# Side-chain substitutions in a minibinder against hydrolase TatD

Target, hydrolase TatD: MSSYQGPVTDDHFHLRRDGRCIAAAEDFARAGGTDLVLVHCPDFAAPPTDEAGHHAAYADTIAMAEEVRASVGLGVRVVLGPHPAAFAHQFEAWSVDGEAGRARAVEAYTSSIDAAVAFIDEGKAHAVGEVGRPHWPVSEDIWDLSNELLAWTMRRAGREGFSLQLHVEGEQASTYPELADMADREGCPRDRIVRHYAPPDVSASATHGLIPSVLCGKGALPVLLETMADARQGFMLETDHMDDPARPGAVLGPKTVPKRTRQLSEAGVDDEVLYRAHLDLPERLYGPSVRA

Starting minibinder, 89 residues: MAYEDLDELYEETMRALREEMPDHPNLPRIEALLRRAFAAIRAEARARGRSEAYAVYRFPQQGGRKVEIYLGDGSFYRFFLDDWDDDDD

Here is the predicted structure of the unmutated complex.
């Protein structure tokens, strides 16, 4: 029996109109979820190439968030930005045009950030992401430009005061310290940067001041329990839920974060730790919960 | 590995799982589900025109046991081997 009675937030959740969409959000709510962070999932086959195209795609994600708020009664925050996989493919496709292709890729990226920030300025979006660098082996040119644009984005975040959700390579020891060094060089506070898809070691020595959004599979609990006392920067919980019926199998579903929160409470985790993960950190990063 | 070699990748994946979890009560259910998932993976690899795939089999890893199948263009499928009965509720 759980003592925790506060909000329950999944920090990284996708919805698709051709997936379960509202029904997935209903499952989350029924399981005890209260808040979603809805993250834009681009059309990887044909990502937009200019600001008007980015604006239209982002407006559709915002409309989906509004529908979830109205019909399910959840708080929903919105994260918009140029996904690094979409960028990598776009740049690769245009690289045959040399410097003109590179310039085109940079323009598509920066106009995407401009569109996302415009929605943040209107109060319709709440952070920039997924931004980052490829999670798979790519050419040196793609890797270098991705990191250059990530650094540029961090510099904007530092100046303009928005938070970032990062998409980066998986479980490597160098990832956190490299990202922390980049944040310092670009003048972006480390505690404004969320590592999406984070491993469960949330100790200050592992995270280097970045905020881990822990991918909270069942196997994450022992490590999370072992390290959370040293999580000076805090942590959040997520599923990276892919609302994609074509991907059967053992994936984290909409019920996972509520279930893990109950399990953490039953394991003796203080309510203040759970309030920080589900309420305080999301409010500091994204602003107050946004409800209908 | 070419997409036509996904059957070999499936067999390698299942061999690794059986060695890691030989007594797991849900192993037959996991095997049946992965066979269906590999059919979907093969269909997507063919549709994308990719000729390479590989598995990252992470046992034991920080955060539990996962299999990730990459299609060479950053597309991937992932399987959380410890969490799959969570959605049965």

The site consisted mainly of target loops, including His135, Tyr197 and the stretch from Ala246 to Gly253, with helices contributing Lys218, Lys259 and Arg260. The binder met it chiefly through its second helix, third strand and acidic third helix. Nothing was measured: all structures and outcomes were computational predictions.

## Trial 1: Tyr77Arg

Tyr77Arg scored far below the starting design. The tyrosine, on the binder's third strand, had packed against target Arg247; with arginine, no reliable complex was predicted. Replacing a ring with a positive charge beside another arginine may have been responsible.

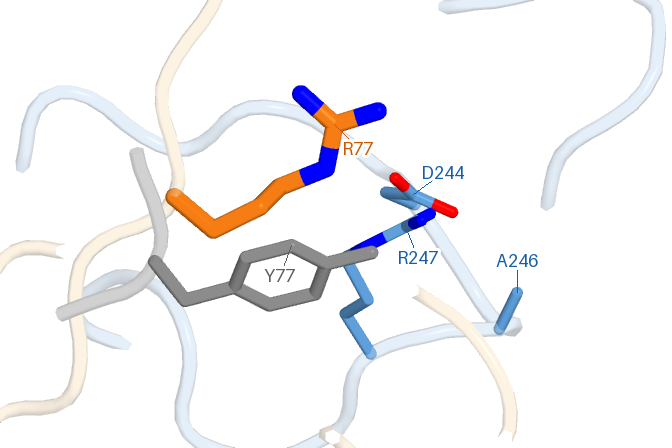
Tyr77Arg near target Asp244, Ala246 and Arg247, with the old side chain gray, the new one orange and target residues blue. Only one of the repeated predictions is pictured each time, with dashes for its possible hydrogen bonds; the text goes by what most predictions agree on, which may be fewer bonds.

## Trial 2: Tyr77Trp

Tyr77Trp was expected to enhance affinity and became the best design so far. Tryptophan still lay against target Arg247 and added a hydrogen bond to the Ala246 backbone, suggesting that its ring and NH donor both suited this loop. Binder Arg78 replaced Glu68 in hydrogen bonding to target Tyr197 and lost some contact with Asp240.

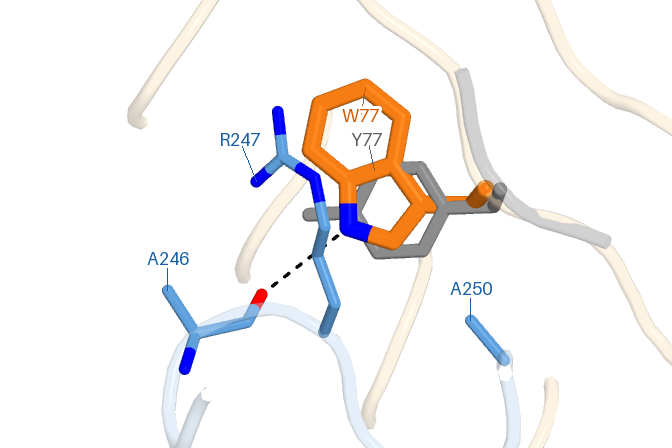
Tyr77Trp beside target Ala246, Arg247 and Ala250.

## Trial 3: Ala40His and Gly74Ser

Ala40His with Gly74Ser scored below the best design so far. On the second helix, His40 reached further than alanine, hydrogen bonding to the target's Pro245 backbone and packing on Ala246 and Pro248. Loop residue 74 traded its backbone bond to target His135 for contacts with His89 and Trp136, while binder Asp73 lost its bond to His89. These losses may have outweighed the gains.

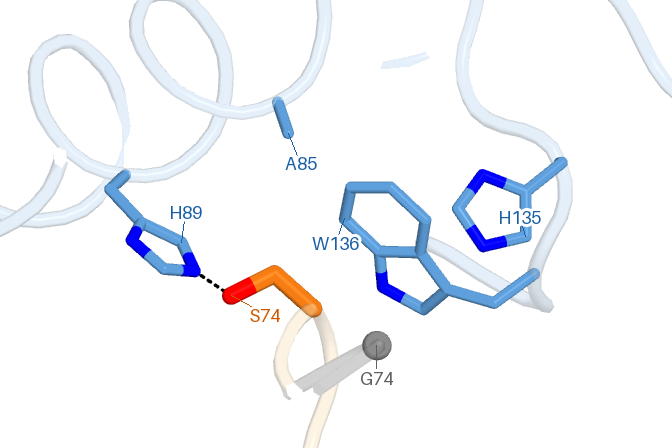
Gly74Ser among target Ala85, His89, His135 and Trp136.

## Trial 4: Ala40Ser and Asp87Trp

Together, Ala40Ser and Asp87Trp were expected to enhance affinity, and both were kept. Ser40 hydrogen bonded to the backbone of target Ala246, which alanine had only grazed. On the third helix, Asp87 had made little contact, whereas tryptophan covered target His241, Gly249, Ala250, Leu252 and Gly253. Small loop residues plausibly left room for a broad ring, though neither substitution was tested alone.

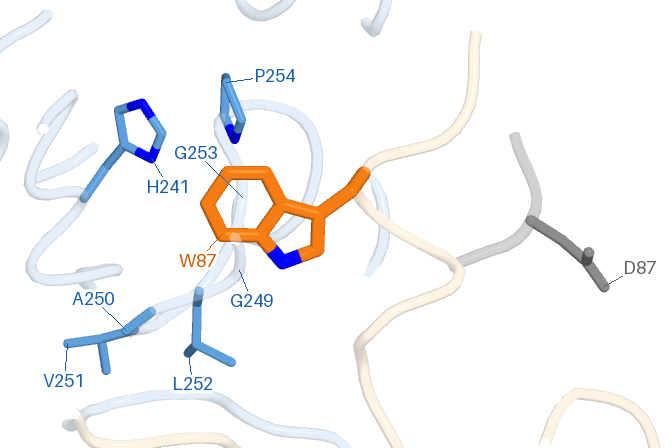
Asp87Trp beside target His241 and Gly249 to Pro254, with the old binder overlaid on the new pose.

## Trial 5: Arg36Glu, Ser40Ala and Trp87Asp

The combination of Arg36Glu, Ser40Ala and Trp87Asp was expected to reduce affinity. Residue 36, on the second helix, packed on target Pro248 with either charge. The two reversions removed the serine's hydrogen bond and shrank residue 87's footprint to target Gly253, a likelier explanation.

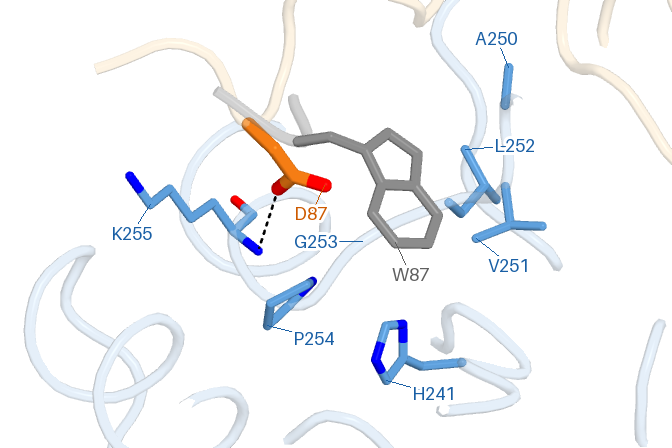
Trp87Asp beside target His241 and Ala250 to Lys255.

## Trial 6: Ser40Gly, Lys66Gln and Arg78Leu

Ser40Gly, Lys66Gln and Arg78Leu scored about level with the best design so far, which was retained. Gly40 gave up the bond to target Ala246, and residue 66, on the second strand, lost a marginal contact with Tyr197. On the third strand, Leu78 preserved packing on target Tyr197 and gained a backbone bond with Val251, perhaps compensating.

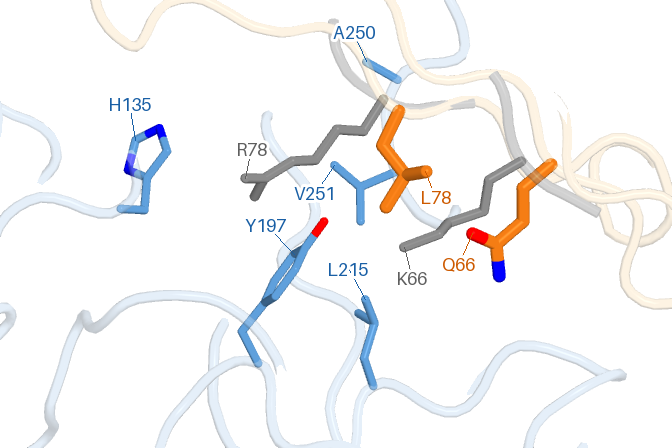
Arg78Leu and Lys66Gln with target His135, Tyr197, Leu215, Ala250 and Val251.

## Trial 7: Arg36Phe and Trp87Arg

A large reduction in affinity was expected from Arg36Phe with Trp87Arg. Phe36 still packed on target Pro248. Arg87 hydrogen bonded to the target backbone at Gly249 and Val251 but packed only on Gly249, and binder residues 40, 44 and 77 lost contacts with Ala246 or Arg247. Polar bonds apparently could not replace the wider packing.

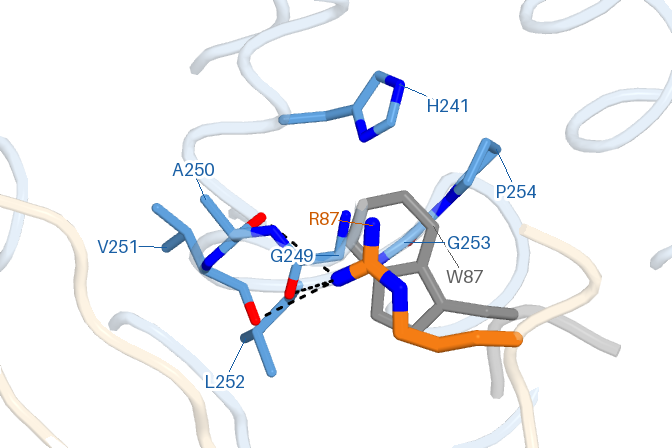
Trp87Arg against target His241 and Gly249 to Pro254.

## Trial 8: Gly63Ala, Asp86Glu and Trp87Leu

Gly63Ala, Asp86Glu and Trp87Leu together scored below the best design so far. Loop residue 63 still only brushed target Gly219. On the third helix, Glu86 kept the salt bridge to target Arg260 but lost that to Lys259. Leu87 reached only target Gly249, suggesting that a smaller hydrophobic group could not span the patch.

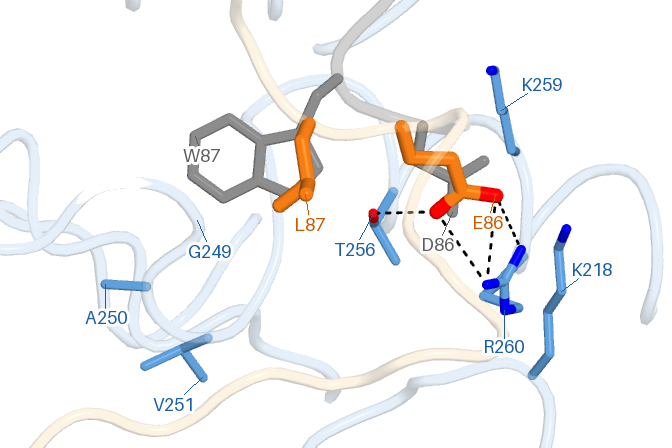
Asp86Glu and Trp87Leu near target Lys218, Gly249 to Val251, Thr256, Lys259 and Arg260.

## Trial 9: Gln62Asn

Gln62Asn left expected affinity essentially unchanged and was not adopted. Shortening this loop side chain removed only a glancing contact with target Val223.

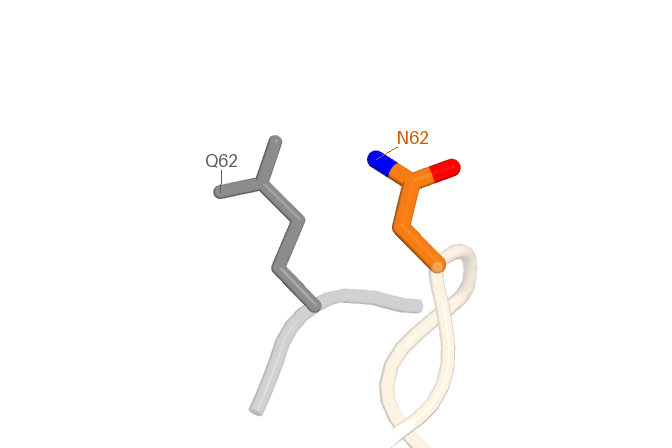
Gln62Asn with the old binder overlaid on the new pose and no target residue close enough to draw.

## Trial 10: Glu44Ile, Gly74Met and Asp82Tyr

With Glu44Ile, Gly74Met and Asp82Tyr, the design scored far below the best so far. Residue 44, on the second helix, lost its salt bridge to target Arg247, and residue 74 its bond to His135. On the third helix, residue 82 exchanged a backbone bond to target Lys218 for packing on Val251 and Leu252. The pose shifted, pulling binder Phe76 from target His135 and Arg247; no single cause could be isolated.

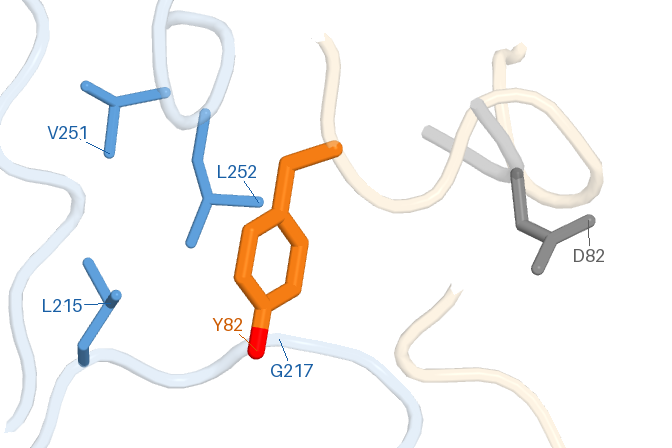
Asp82Tyr near target Leu215, Gly217, Val251 and Leu252, with the old binder overlaid on the new pose.

## Trial 11: Ser40Asn, Arg48Leu and Arg78His

Ser40Asn, Arg48Leu and Arg78His were jointly expected to reduce affinity. Asn40 reproduced serine's contacts, and residue 48, on the second helix, made no lasting contact either way. His78 kept packing on target Tyr197 and added hydrogen bonds to it and Val251. The contacts did not explain the decline.

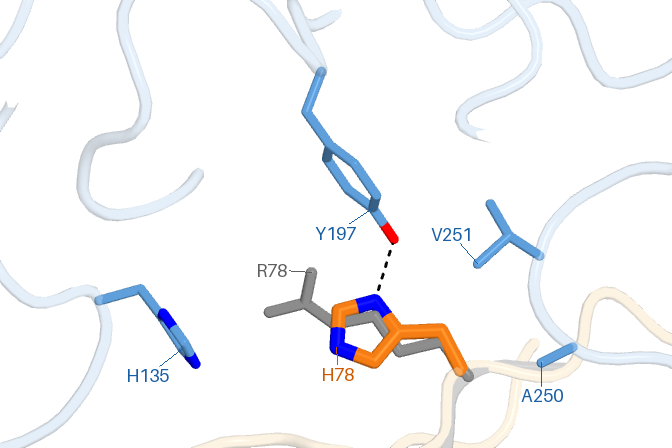
Arg78His among target His135, Tyr197, Ala250 and Val251.

## Trial 12: Ala37Trp and Arg78Gly

Ala37Trp with Arg78Gly scored far below the best design so far, and no dependable pose emerged. Ala37, on the second helix, had just reached target Pro248, so tryptophan may have crowded that loop. Glycine also removed the side chain that packed on target Tyr197 and may have loosened the binder's strand.

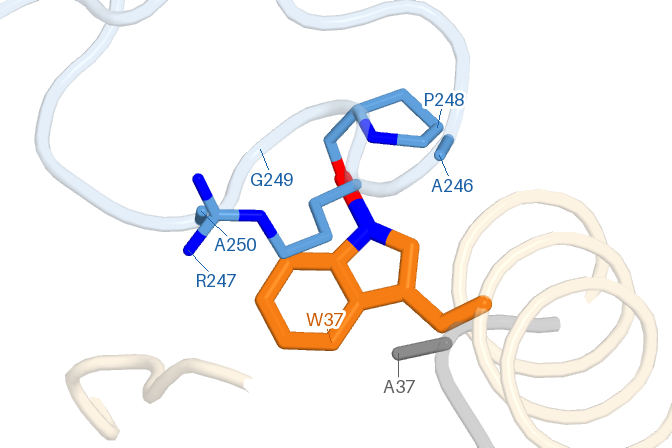
Ala37Trp beside target Ala246 to Ala250.

## Trial 13: Glu44Leu and Tyr70His

Expected affinity hardly moved with Glu44Leu and Tyr70His, and neither was kept. The salt bridge to target Arg247 disappeared, as did a faint contact between second-strand residue 70 and target His135. Binder Asp88 also approached the like-charged target Asp27. The salt bridge thus appeared dispensable.

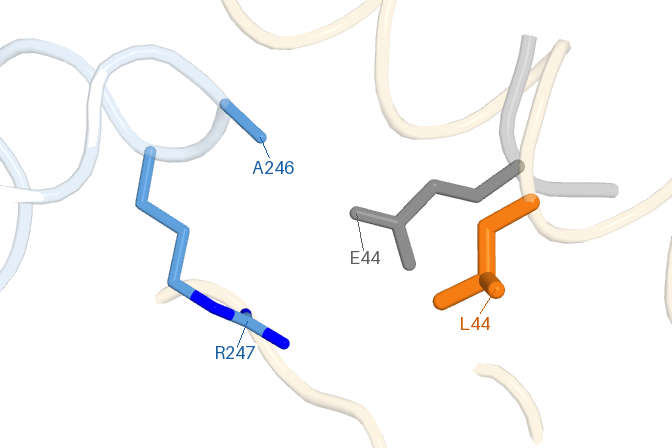
Glu44Leu near target Ala246 and Arg247.

## Trial 14: Gln61Pro, Asp73Gly and Asp86Glu

Gln61Pro, Asp73Gly and Asp86Glu scored above the best design so far and were carried forward. Loop residue 61 stayed clear of the target. Binder residues 73 and 74 lost backbone bonds to target His89 and His135, but Tyr70 bonded to His135 and joined Phe76 in packing on Trp136. Glu86 lost a bond to target Thr256, kept both salt bridges and packed on Lys218 and Lys259. The loop rearrangement or the longer acid may have helped.

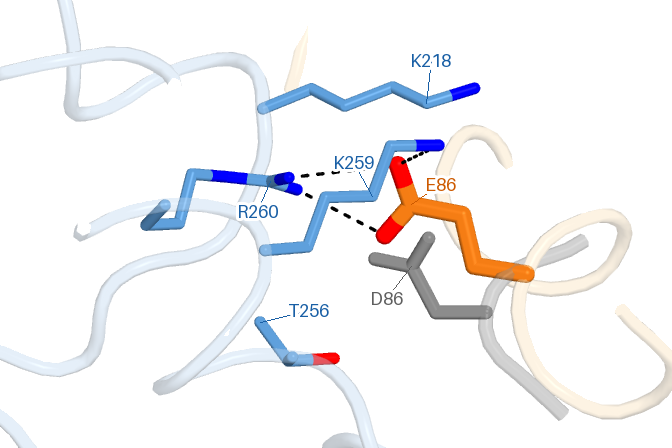
Asp86Glu among target Lys218, Thr256, Lys259 and Arg260.

## Trial 15: Phe76Val

Phe76Val scored about the same as the best design so far and was not adopted. The smaller third-strand residue barely reached target His135 and Arg247, and binder Tyr70 lost its contacts with His135 and Trp136. Backbone bonds from binder residues 73 and 74 returned, possibly offsetting these losses.

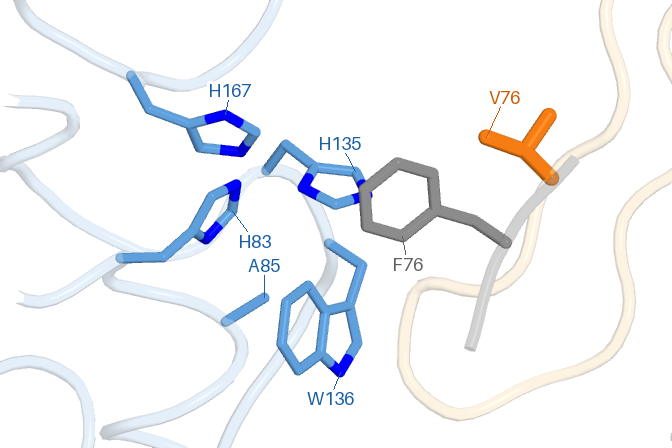
Phe76Val near target His83, Ala85, His135, Trp136 and His167.

## The overall best design

The trial 14 design scored far above the start and had a confidently predicted interface. It carried Ala40Ser, Gln61Pro, Asp73Gly, Tyr77Trp, Asp86Glu and Asp87Trp.

Final sequence: MAYEDLDELYEETMRALREEMPDHPNLPRIEALLRRAFASIRAEARARGRSEAYAVYRFPPQGGRKVEIYLGGGSFWRFFLDDWDEWDD

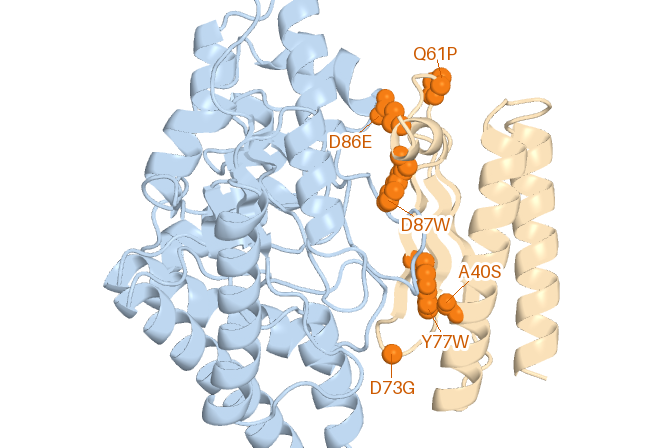
The final complex, with the target pale blue, the binder pale orange and side chains differing from the start as orange spheres.

## What this target wants from a binder

The predictions favored tryptophans along the target's Ala246 to Gly253 loop: one at binder position 77 against Arg247, and one at 87 across Gly249, Ala250, Leu252 and Gly253. Only the first was tested alone, but every design replacing the second scored lower.

Binder Phe80 supplied hydrophobic packing on target Leu215, Val251 and Leu252, while residue 78 needed, it seemed, a side chain reaching Tyr197, with arginine or leucine serving. Acids at binder positions 83, 85, 86 and 89 complemented target Lys218, Lys259 and Arg260. Serine at 40 offered a useful-looking but nonessential hydrogen bond, and positions 44, 62 and 76 tolerated the changes that left the pose intact.

The predictions argued against arginine at 77 and against aspartate, leucine or arginine at 87. With less certainty, because other substitutions accompanied them, they also discouraged bulk at 37, glycine at 78 and replacing Gly74. Extra hydrogen bonds alone were no guarantee of higher predicted affinity.